The surface we are looking at belongs to a VOC family protein. The binder covered a stretch of its strands and neighboring loops, where aromatic and aliphatic side chains formed a largely hydrophobic patch, with a glutamate alongside.

Here is the target: MAEFPAPREGIVLTHFVVSDDVERARRFYTDVLGGETVYAGEPSIVALANSWIIINVGGGPTDDKPTVTLETPRDPDRVSSFLNIRVADMQAVYTEWSARGAEFLTPPKEHEAEIRCYIRDPDGHLIEVGQTTRAL

And here is the starting design, a helical minibinder of 73 residues: SKEEKVVSYSQFLAMMFGGDPKMLIDAQSQLAKKMNAKQIEIAKNALKEYAEKFGAKFDADEIMKQAVELAAQ

Here is the predicted structure of the unmutated complex.
Amino acid sequence: MAEFPAPREGIVLTHFVVSDDVERARRFYTDVLGGETVYAGEPSIVALANSWIIINVGGGPTDDKPTVTLETPRDPDRVSSFLNIRVADMQAVYTEWSARGAEFLTPPKEHEAEIRCYIRDPDGHLIEVGQTTRAL
Amino acid sequence: SKEEKVVSYSQFLAMMFGGDPKMLIDAQSQLAKKMNAKQIEIAKNALKEYAEKFGAKFDADEIMKQAVELAAQ
């Protein structure tokens, strides 16, 4: 694991989600997906697997993004990007996360090189969960 | 390890909130509630290391002192 999130050199990726209820979102990423709270506030920060989930309220334009409003999905069925979580054992994860309250859109579906399925977080952000089954 | 997480989380908070001492104290206090005295010392040294290496303007001793005081409330 990269143990220093802000190195002098190199790059650290994080994932930012807009939420209408930051505490509710934080609990999903911790209690359902197994992350660990680093800070519960606005923003909230969850350490998840090898990265960080940053959760905050939306807002209108700012001087560094003067035409951009941050908001939760207007239509959860129209998605331009999503968090992609790769797992070693899809059936174990599907069973465990379902028991913790995740609502998968479908059961795991088999494809040529992977097994995958999808969930939405509490604000409607799509998350893909996938298991690579063939090295390509 | 628990010690690696203390360093990692404290330095991530410094990265995110190091320009806002009040926010850094609040965030660090939440971590401090879960730490023993040894871990608190490790966190303070992690903040000092971050401040020195990246030229941050916060005082790590003062941040951690206030975070511990806040955590005790």

The binder's first helix lay across the patch, its second gathered around the target's Tyr39, and its third reached the target's N-terminal segment. In each round, a script made replacements in the best design so far. Every structure and binding outcome you will meet was computed, and none was measured.

## Round 1: F12Y

We begin in the first helix, where F12Y added a hydroxyl to a ring resting against the target's Pro5, Thr14, Ile45 and Trp52. At a quick look, the prediction was that it hurt binding badly. No reliable pose emerged, but a plausible reason is that this mostly nonpolar site had no good place for a hydroxyl. Phe12 stayed.

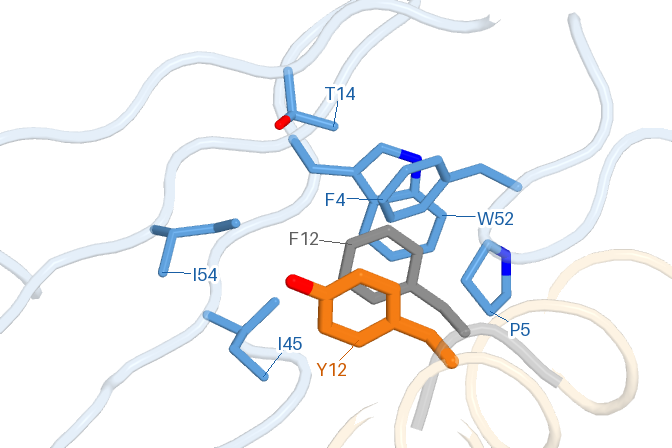
F12Y near the target's Thr14, Ile45 and Trp52, with the old side chain gray, the new one orange and target residues blue. Throughout, dashed lines are the polar contacts of just the one model drawn; the description keeps to bonds found in a majority of the models.

## Round 2: Y9H/D26E/Q39E

Before Y9H/D26E/Q39E, the binder's Tyr9 hydrogen-bonded to the target's Glu36 and lay against Val38, Ala47 and Trp52. Its Asp26 hydrogen-bonded to the target's Tyr39, while its own Gln39, in the third helix, had no lasting contact. The predicted effect was weaker binding, so the set was dropped.

Both hydrogen bonds disappeared and His9 lost Trp52, although the binder gained some packing elsewhere. A shorter ring and a longer acid may have misplaced the bonding groups, but this round could not separate their effects.

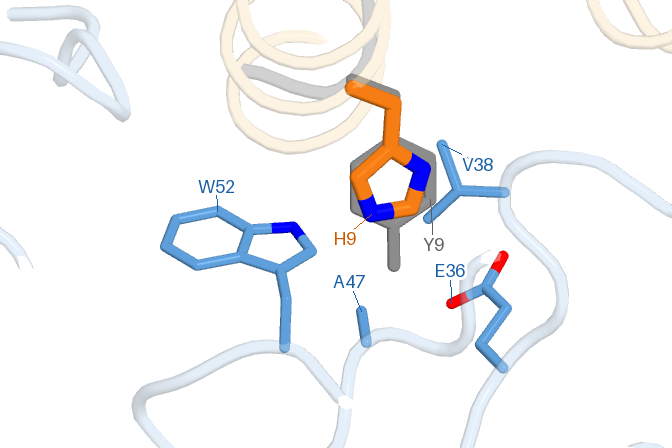
Y9H beside the target's Glu36, Val38, Ala47 and Trp52.

## Round 3: K5M/L13P/A27Q

Next came K5M/L13P/A27Q. Lys5 had formed a salt bridge with the target's Glu36, while Leu13 and Ala27 leaned on its Val38 and Tyr39, respectively. In summary, predicted binding went down, and the starting design stood.

The binder could not be placed with confidence. Proline tends to disrupt a helix, though losing the charge or crowding the alanine's space could also have contributed.

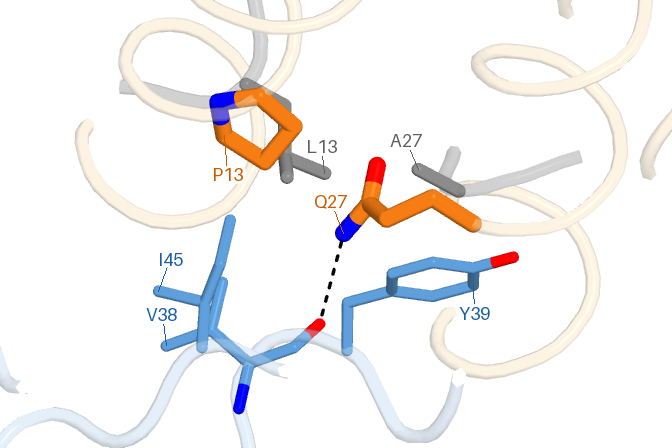
A27Q and L13P with the target's Val38, Tyr39 and Ile45.

## Round 4: S8R/F12Y/L13F

S8R/F12Y/L13F fell entirely within the first helix. Ser8 had grazed the target's Pro5 and Trp52, Phe12 had occupied the hydrophobic patch, and Leu13 had met the target's Val38. The set left the modelled hold looser than in the best design so far, and was discarded.

There was no trustworthy pose to inspect. Every side chain grew, so crowding along this face is a reasonable guess.

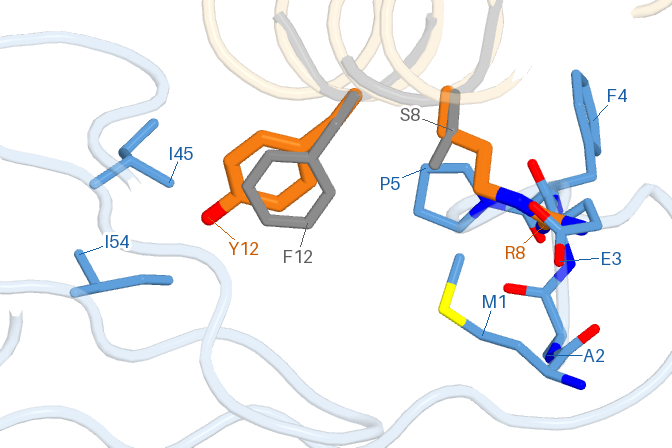
F12Y and S8R, laid onto the earlier design's pose, near the target's Phe4, Pro5 and Ile45.

## Round 5: D26Y/A27Y/F54N

D26Y/A27Y/F54N put large rings where Asp26 and Ala27 had touched the target's Tyr39. It also removed the third-helix ring that lay against the target's Phe4, Pro7 and Arg8. The thing to know is that it greatly weakened the predicted interaction, and none of it was kept.

With the pose uncertain, we can only suspect too much bulk around Tyr39, lost packing at the third helix, or both.

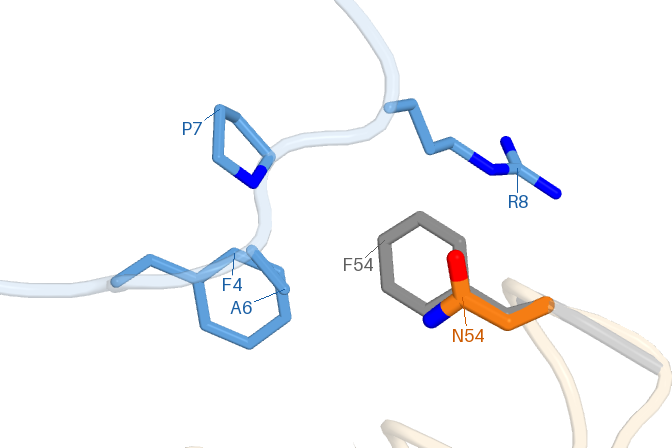
F54N, overlaid on the earlier design's pose, with the target's Phe4, Ala6, Pro7 and Arg8.

## Round 6: M16Y

Back in the first helix, M16Y replaced a flexible methionine that rested on the target's Ile45 and Ile54. The short reading of the prediction was that it helped binding a great deal, and this became the best design so far.

Tyr16 kept the same partners, and the neighboring Met15 picked up the target's Pro7. A broad, rigid ring probably covered the isoleucines better than a thin chain did. No hydrogen bond to the target appeared for the hydroxyl.

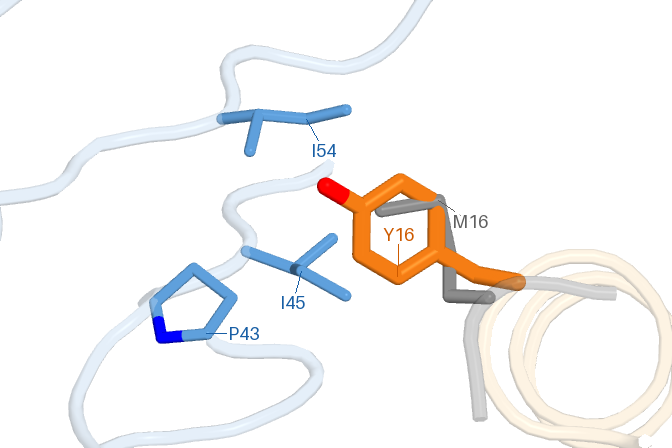
M16Y beside the target's Pro43, Ile45 and Ile54.

## Round 7: F12V/G18W/K53N

With Tyr16 in place came F12V/G18W/K53N. Phe12 had sat on the target's Thr14, Ile45 and Trp52, the loop residue Gly18 had skimmed its Phe4, and Lys53 in the third helix had formed a salt bridge with its Glu9. The expected effect was much weaker binding, and the set was left behind.

Val12 in the binder lost Thr14 while reaching Phe4 and Pro5, Trp18 found no steady partner, and Asn53 only brushed the target's Arg8. The smaller side chain at position 12 and the missing salt bridge were both plausible costs.

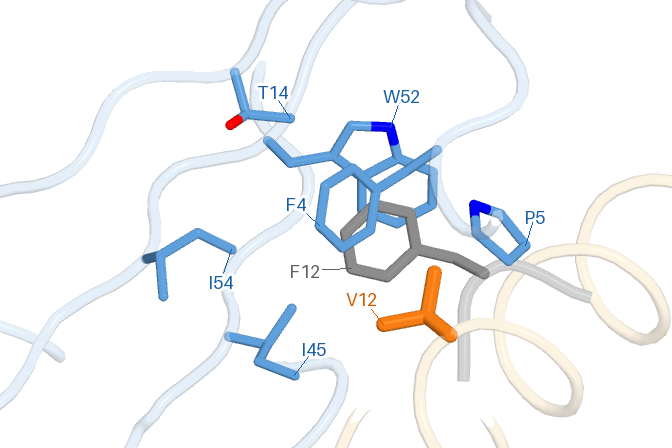
F12V among the target's Phe4, Pro5, Thr14, Ile45 and Trp52.

## Round 8: Q39E

Q39E now returned alone, putting a negative charge at a third-helix position with no regular target contact. To sum it up, the computed direction for binding was upward, and Glu39 was carried forward.

The glutamate made no steady contact either. Elsewhere, the binder's Lys5 settled against the target's Glu36 and its Phe54 against Gly10, while its Met15 left Pro7. Those shifts do not clearly explain the gain, but the result suggests that the trouble in round 2 lay with the other replacements.

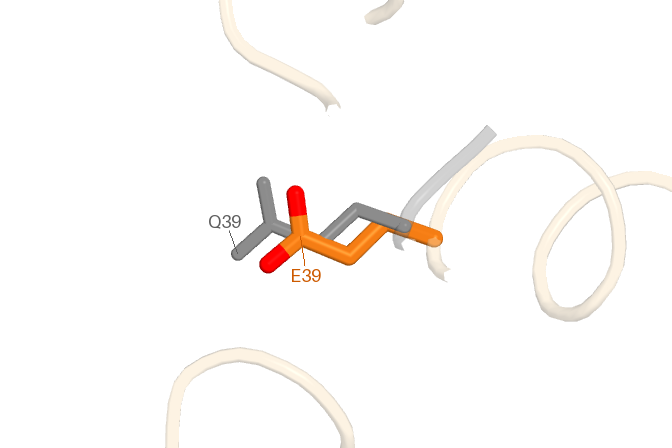
Q39E, with no target residue close enough to be drawn.

## Round 9: L13D

L13D exchanged the first-helix leucine on the target's Val38 for a short, charged aspartate. It left the predicted grip far looser than that of the best design so far, so Leu13 remained.

No convincing pose was found. Pulling a carboxylate out of water to face a valine is costly, and aspartate also suits helices poorly, so either could account for the loss.

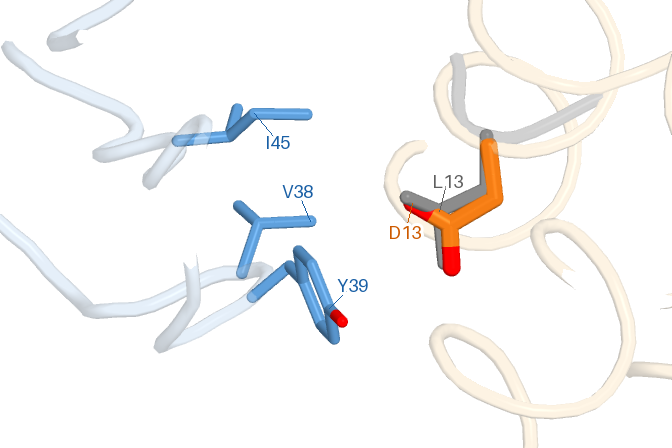
L13D, placed on the earlier design's pose, near the target's Val38, Tyr39 and Ile45.

## Round 10: F12H

F12H put a smaller, more polar ring where phenylalanine had met the target's Thr14, Ile45 and Trp52. What matters here is that the modelled interaction weakened sharply, and the replacement was rejected.

His12 kept Trp52, touched the target's Phe4, Ala6, Pro7 and Val12, and hydrogen-bonded to the backbone of its Pro5. But it left Thr14 and Ile45. Apparently the new contacts could not make up for the fit of phenylalanine on the patch.

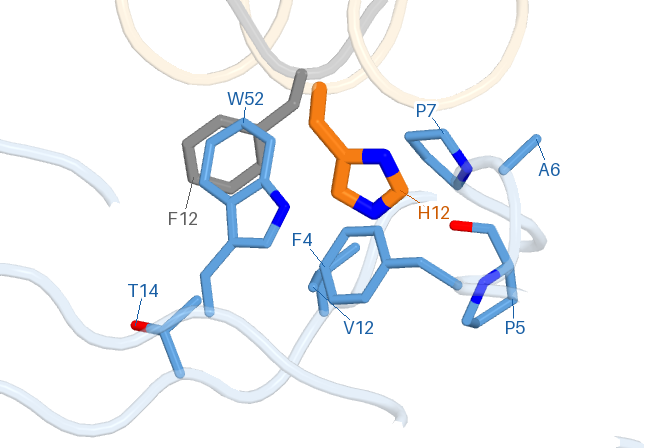
F12H with the target's Pro5, Val12, Thr14 and Trp52.

## Round 11: S8V/F12M/F17W

S8V/F12M/F17W changed the serine at the edge of the target's Trp52, the ring on its Thr14, Ile45 and Trp52, and the ring on its Tyr39, Pro43 and Ile45. In brief, the set seemed to hurt predicted binding severely, and it went no further.

The pose shifted. Val8 had no stable contact, Met12 retained only Trp52, and Trp17 kept the old partners. Thinner packing at position 12 may have mattered, though the larger tryptophan could also have displaced the helix.

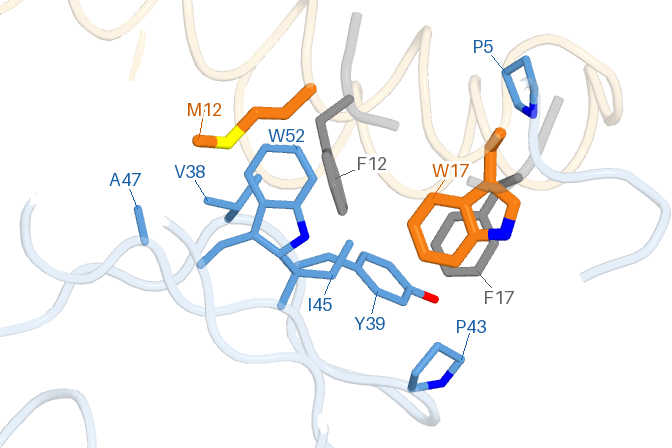
F12M and F17W with the target's Tyr39, Pro43, Ile45 and Trp52.

## Round 12: L13F

On its own, L13F kept the side chain facing the target's Val38 hydrophobic but made it aromatic. The computed result was far weaker binding, and leucine was retained.

The prediction offered no dependable pose. Taken with the aspartate result, this suggests that the site needed leucine's size and shape as well as its nonpolar character.

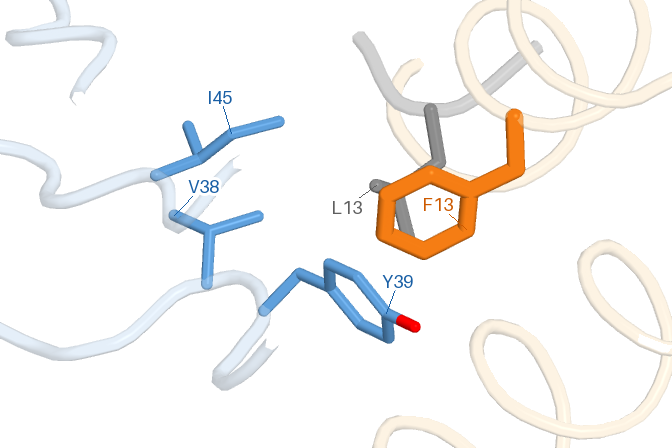
L13F beside the target's Val38, Tyr39 and Ile45.

## Round 13: Y9H/F12L/Y16F

Y9H/F12L/Y16F altered a row of first-helix rings. On the target, Tyr9 had engaged Glu36, Val38 and Ala47; Phe12 had covered Thr14, Ile45 and Trp52; and Tyr16 had lain on Ile45 and Ile54. The summary for computed binding was steeply downward, so the original rings stayed.

The binder's placement was unresolved. Changes at positions 9 and 12 had accompanied losses before, so we cannot tell whether the hydroxyl of Tyr16 mattered.

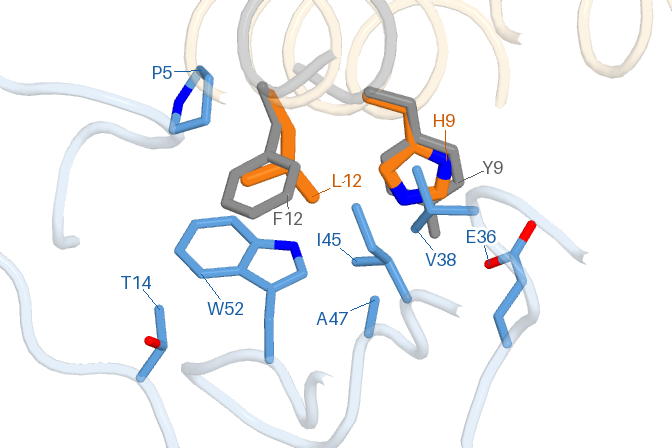
F12L and Y9H with the target's Thr14, Glu36, Val38, Ile45 and Trp52.

## Round 14: Y9M/Y16I/A27N

Y9M/Y16I/A27N removed the tyrosine bonded to the target's Glu36 and the one covering its isoleucines, and enlarged the alanine against its Tyr39. The expected hold was left much looser than in the best design so far, and the variant was set aside.

Again there was no credible pose. Lost aromatic surface, a lost hydrogen bond and a polar group in a tight space were all possible causes.

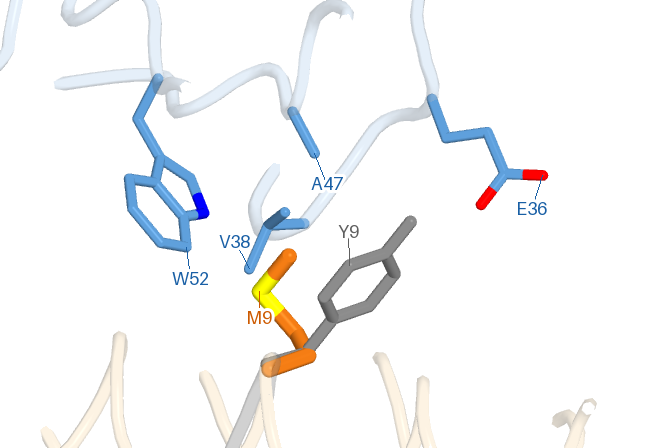
Y9M, superimposed on the earlier design's pose, with the target's Glu36, Val38, Ala47 and Trp52.

## Round 15: K53N

K53N shortened and neutralized a third-helix lysine that by now only brushed the target's Glu9. The point to take away is that it weakened the predicted interaction, so Lys53 was kept.

Asn53 made a backbone hydrogen bond with the target's Arg8, but the pose moved. The binder's Phe54 left the target's Gly10, and its Tyr16 reached Pro43. Perhaps the lysine's attraction to Glu9 had helped position the helix even without close contact.

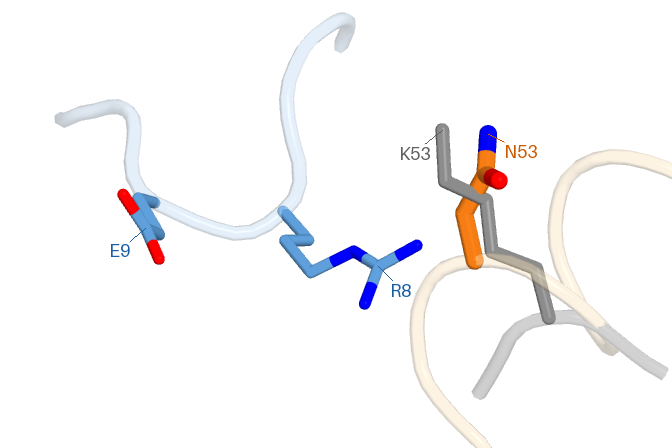
K53N near the target's Arg8 and Glu9.

## Round 16: Q28M/K33E/Q66K

Q28M/K33E/Q66K changed Gln28 and Lys33 in the second helix and Gln66 in the fourth, none of which consistently touched the target. On a quick pass, the set appeared to help modelled binding, and all three were carried forward.

The new residues also lacked steady contacts, and the binder's Lys5 lost its packing on the target's Glu36 while keeping the salt bridge. The contacts do not explain this gain. Helix stability or charge distribution might, but no single replacement can take the credit.

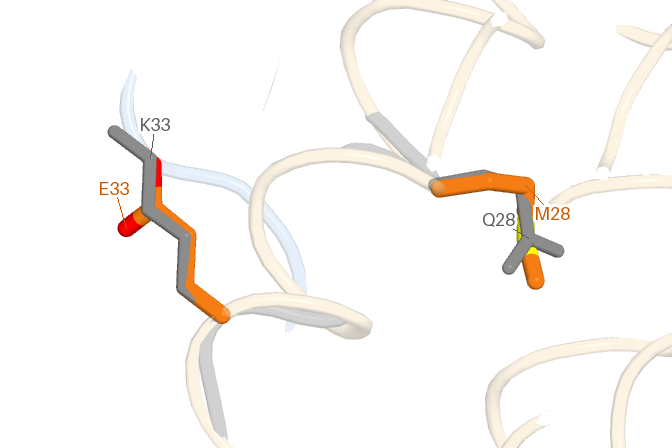
Q28M and K33E, with no target residue near enough to show.

## Round 17: K5Q/Q30F/L31M

Before K5Q/Q30F/L31M, Lys5 paired with the target's Glu36. In the second helix, Gln30 lay against the target's Tyr39 and Ala40 and hydrogen-bonded to the Ala40 backbone, while Leu31 grazed its Val38. The predicted effect was much weaker binding, and the set was dropped.

Gln5 made a hydrogen bond in place of the salt bridge, and Met31 remained marginal. Phe30 spread along the target from Thr37 to Ala40 but lost the backbone bond. The extra packing presumably failed to repay the weakened polar interactions.

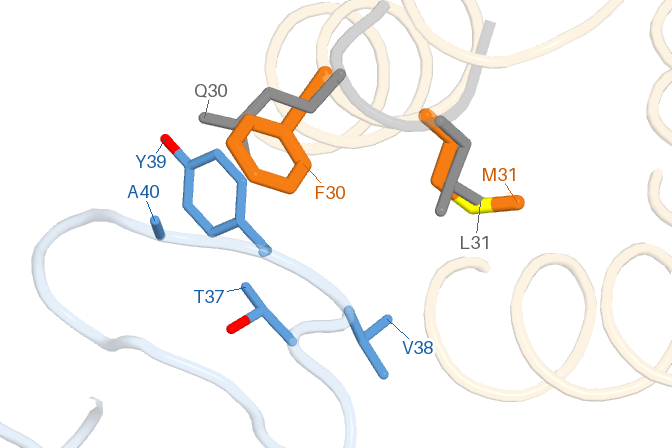
Q30F and L31M along the target's Thr37, Val38, Tyr39 and Ala40.

## Round 18: L31W

L31W placed a bulky indole where leucine had only just reached the target's Val38. In sum, predicted binding moved sharply downward, and Leu31 stayed.

Trp31 did hydrogen-bond to the Val38 backbone, and Lys5 regained its packing on the target's Glu36, but the binder's Phe12 lost contact with the target's Val12. Accommodating the indole may have disturbed the first helix, though the contacts explain little of so large a drop.

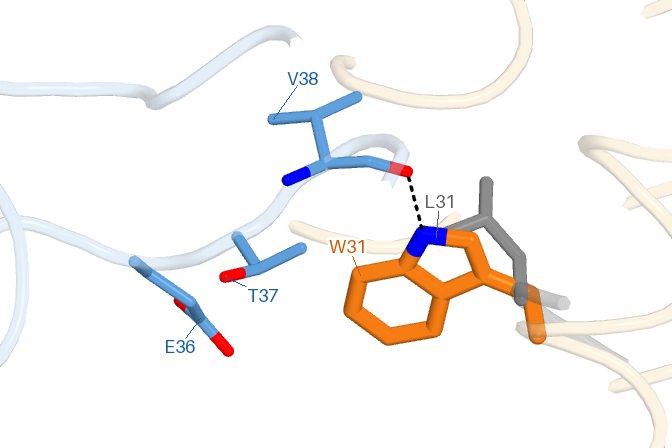
L31W beside the target's Glu36, Thr37 and Val38.

## Round 19: F17Y/Q30M/F54Y

F17Y/Q30M/F54Y added hydroxyls to Phe17, which rested on the target's Tyr39, Pro43 and Ile45, and to Phe54, which rested on its Gly10. It also removed the amide bonded to the target's Ala40 backbone. This left the computed hold far looser than in the best design so far, and nothing was kept.

Tyr17 retained only Tyr39, Met30 packed without the hydrogen bond, and Tyr54 merely skimmed the target's Glu9 and Gly10. Polarity seems to have been added where packing was needed and removed where it had a partner, though the individual costs are unknown.

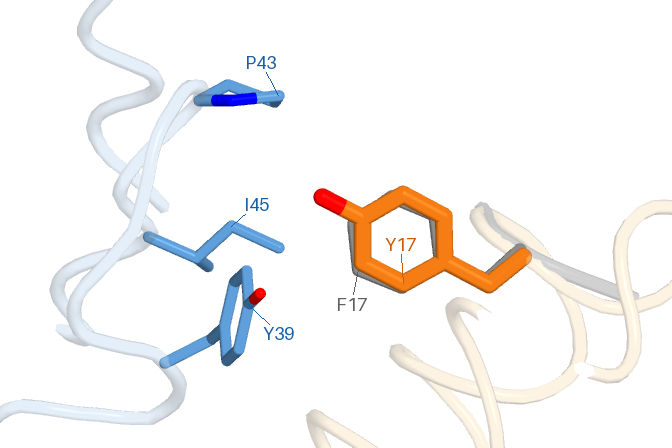
F17Y with the target's Tyr39, Pro43 and Ile45.

## What this target wants

The best design overall came from round 16. It carried M16Y/Q28M/K33E/Q39E/Q66K and was predicted to bind far better than the start, with a confidently modelled interface.

Here is its sequence: SKEEKVVSYSQFLAMYFGGDPKMLIDAMSQLAEKMNAKEIEIAKNALKEYAEKFGAKFDADEIMKKAVELAAQ

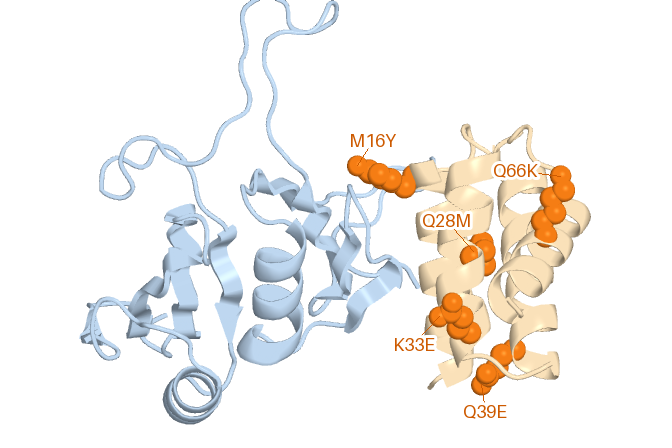
The whole final complex, with the target pale blue, the binder pale orange and side chains that differ from the start as orange spheres.

So what did the predictions favor? Above all, they favored a closely fitted hydrophobic face on the binder's first helix: Phe12 against the target's Val12, Thr14, Ile45, Trp52 and Ile54, Leu13 against its Val38, and Tyr16 over its Ile45 and Ile54. Single replacements supported each of those choices. Phe17 extended that face onto the target's Tyr39 and Pro43, although it was only ever changed in company.

Around that face, the favored designs kept their polar partners, with the binder's Lys5 and Tyr9 on the target's Glu36, Asp26 on its Tyr39, and Gln30 on its Ala40 backbone. They also kept a small Ala27 beside the target's Tyr39 and a nonpolar Phe54 on its Gly10. That evidence came from combined replacements and is less certain. Lysine at binder position 53 and glutamate at 39 were each preferred in isolation, so positions with little direct contact deserve attention too.

The predictions argued against polar rings at binder position 12, aspartate or an aromatic ring at 13, and a bulky indole at 31. They also warned against trusting a new hydrogen bond on sight, because at positions 12, 31 and 53 it came with lost packing and weaker predicted binding.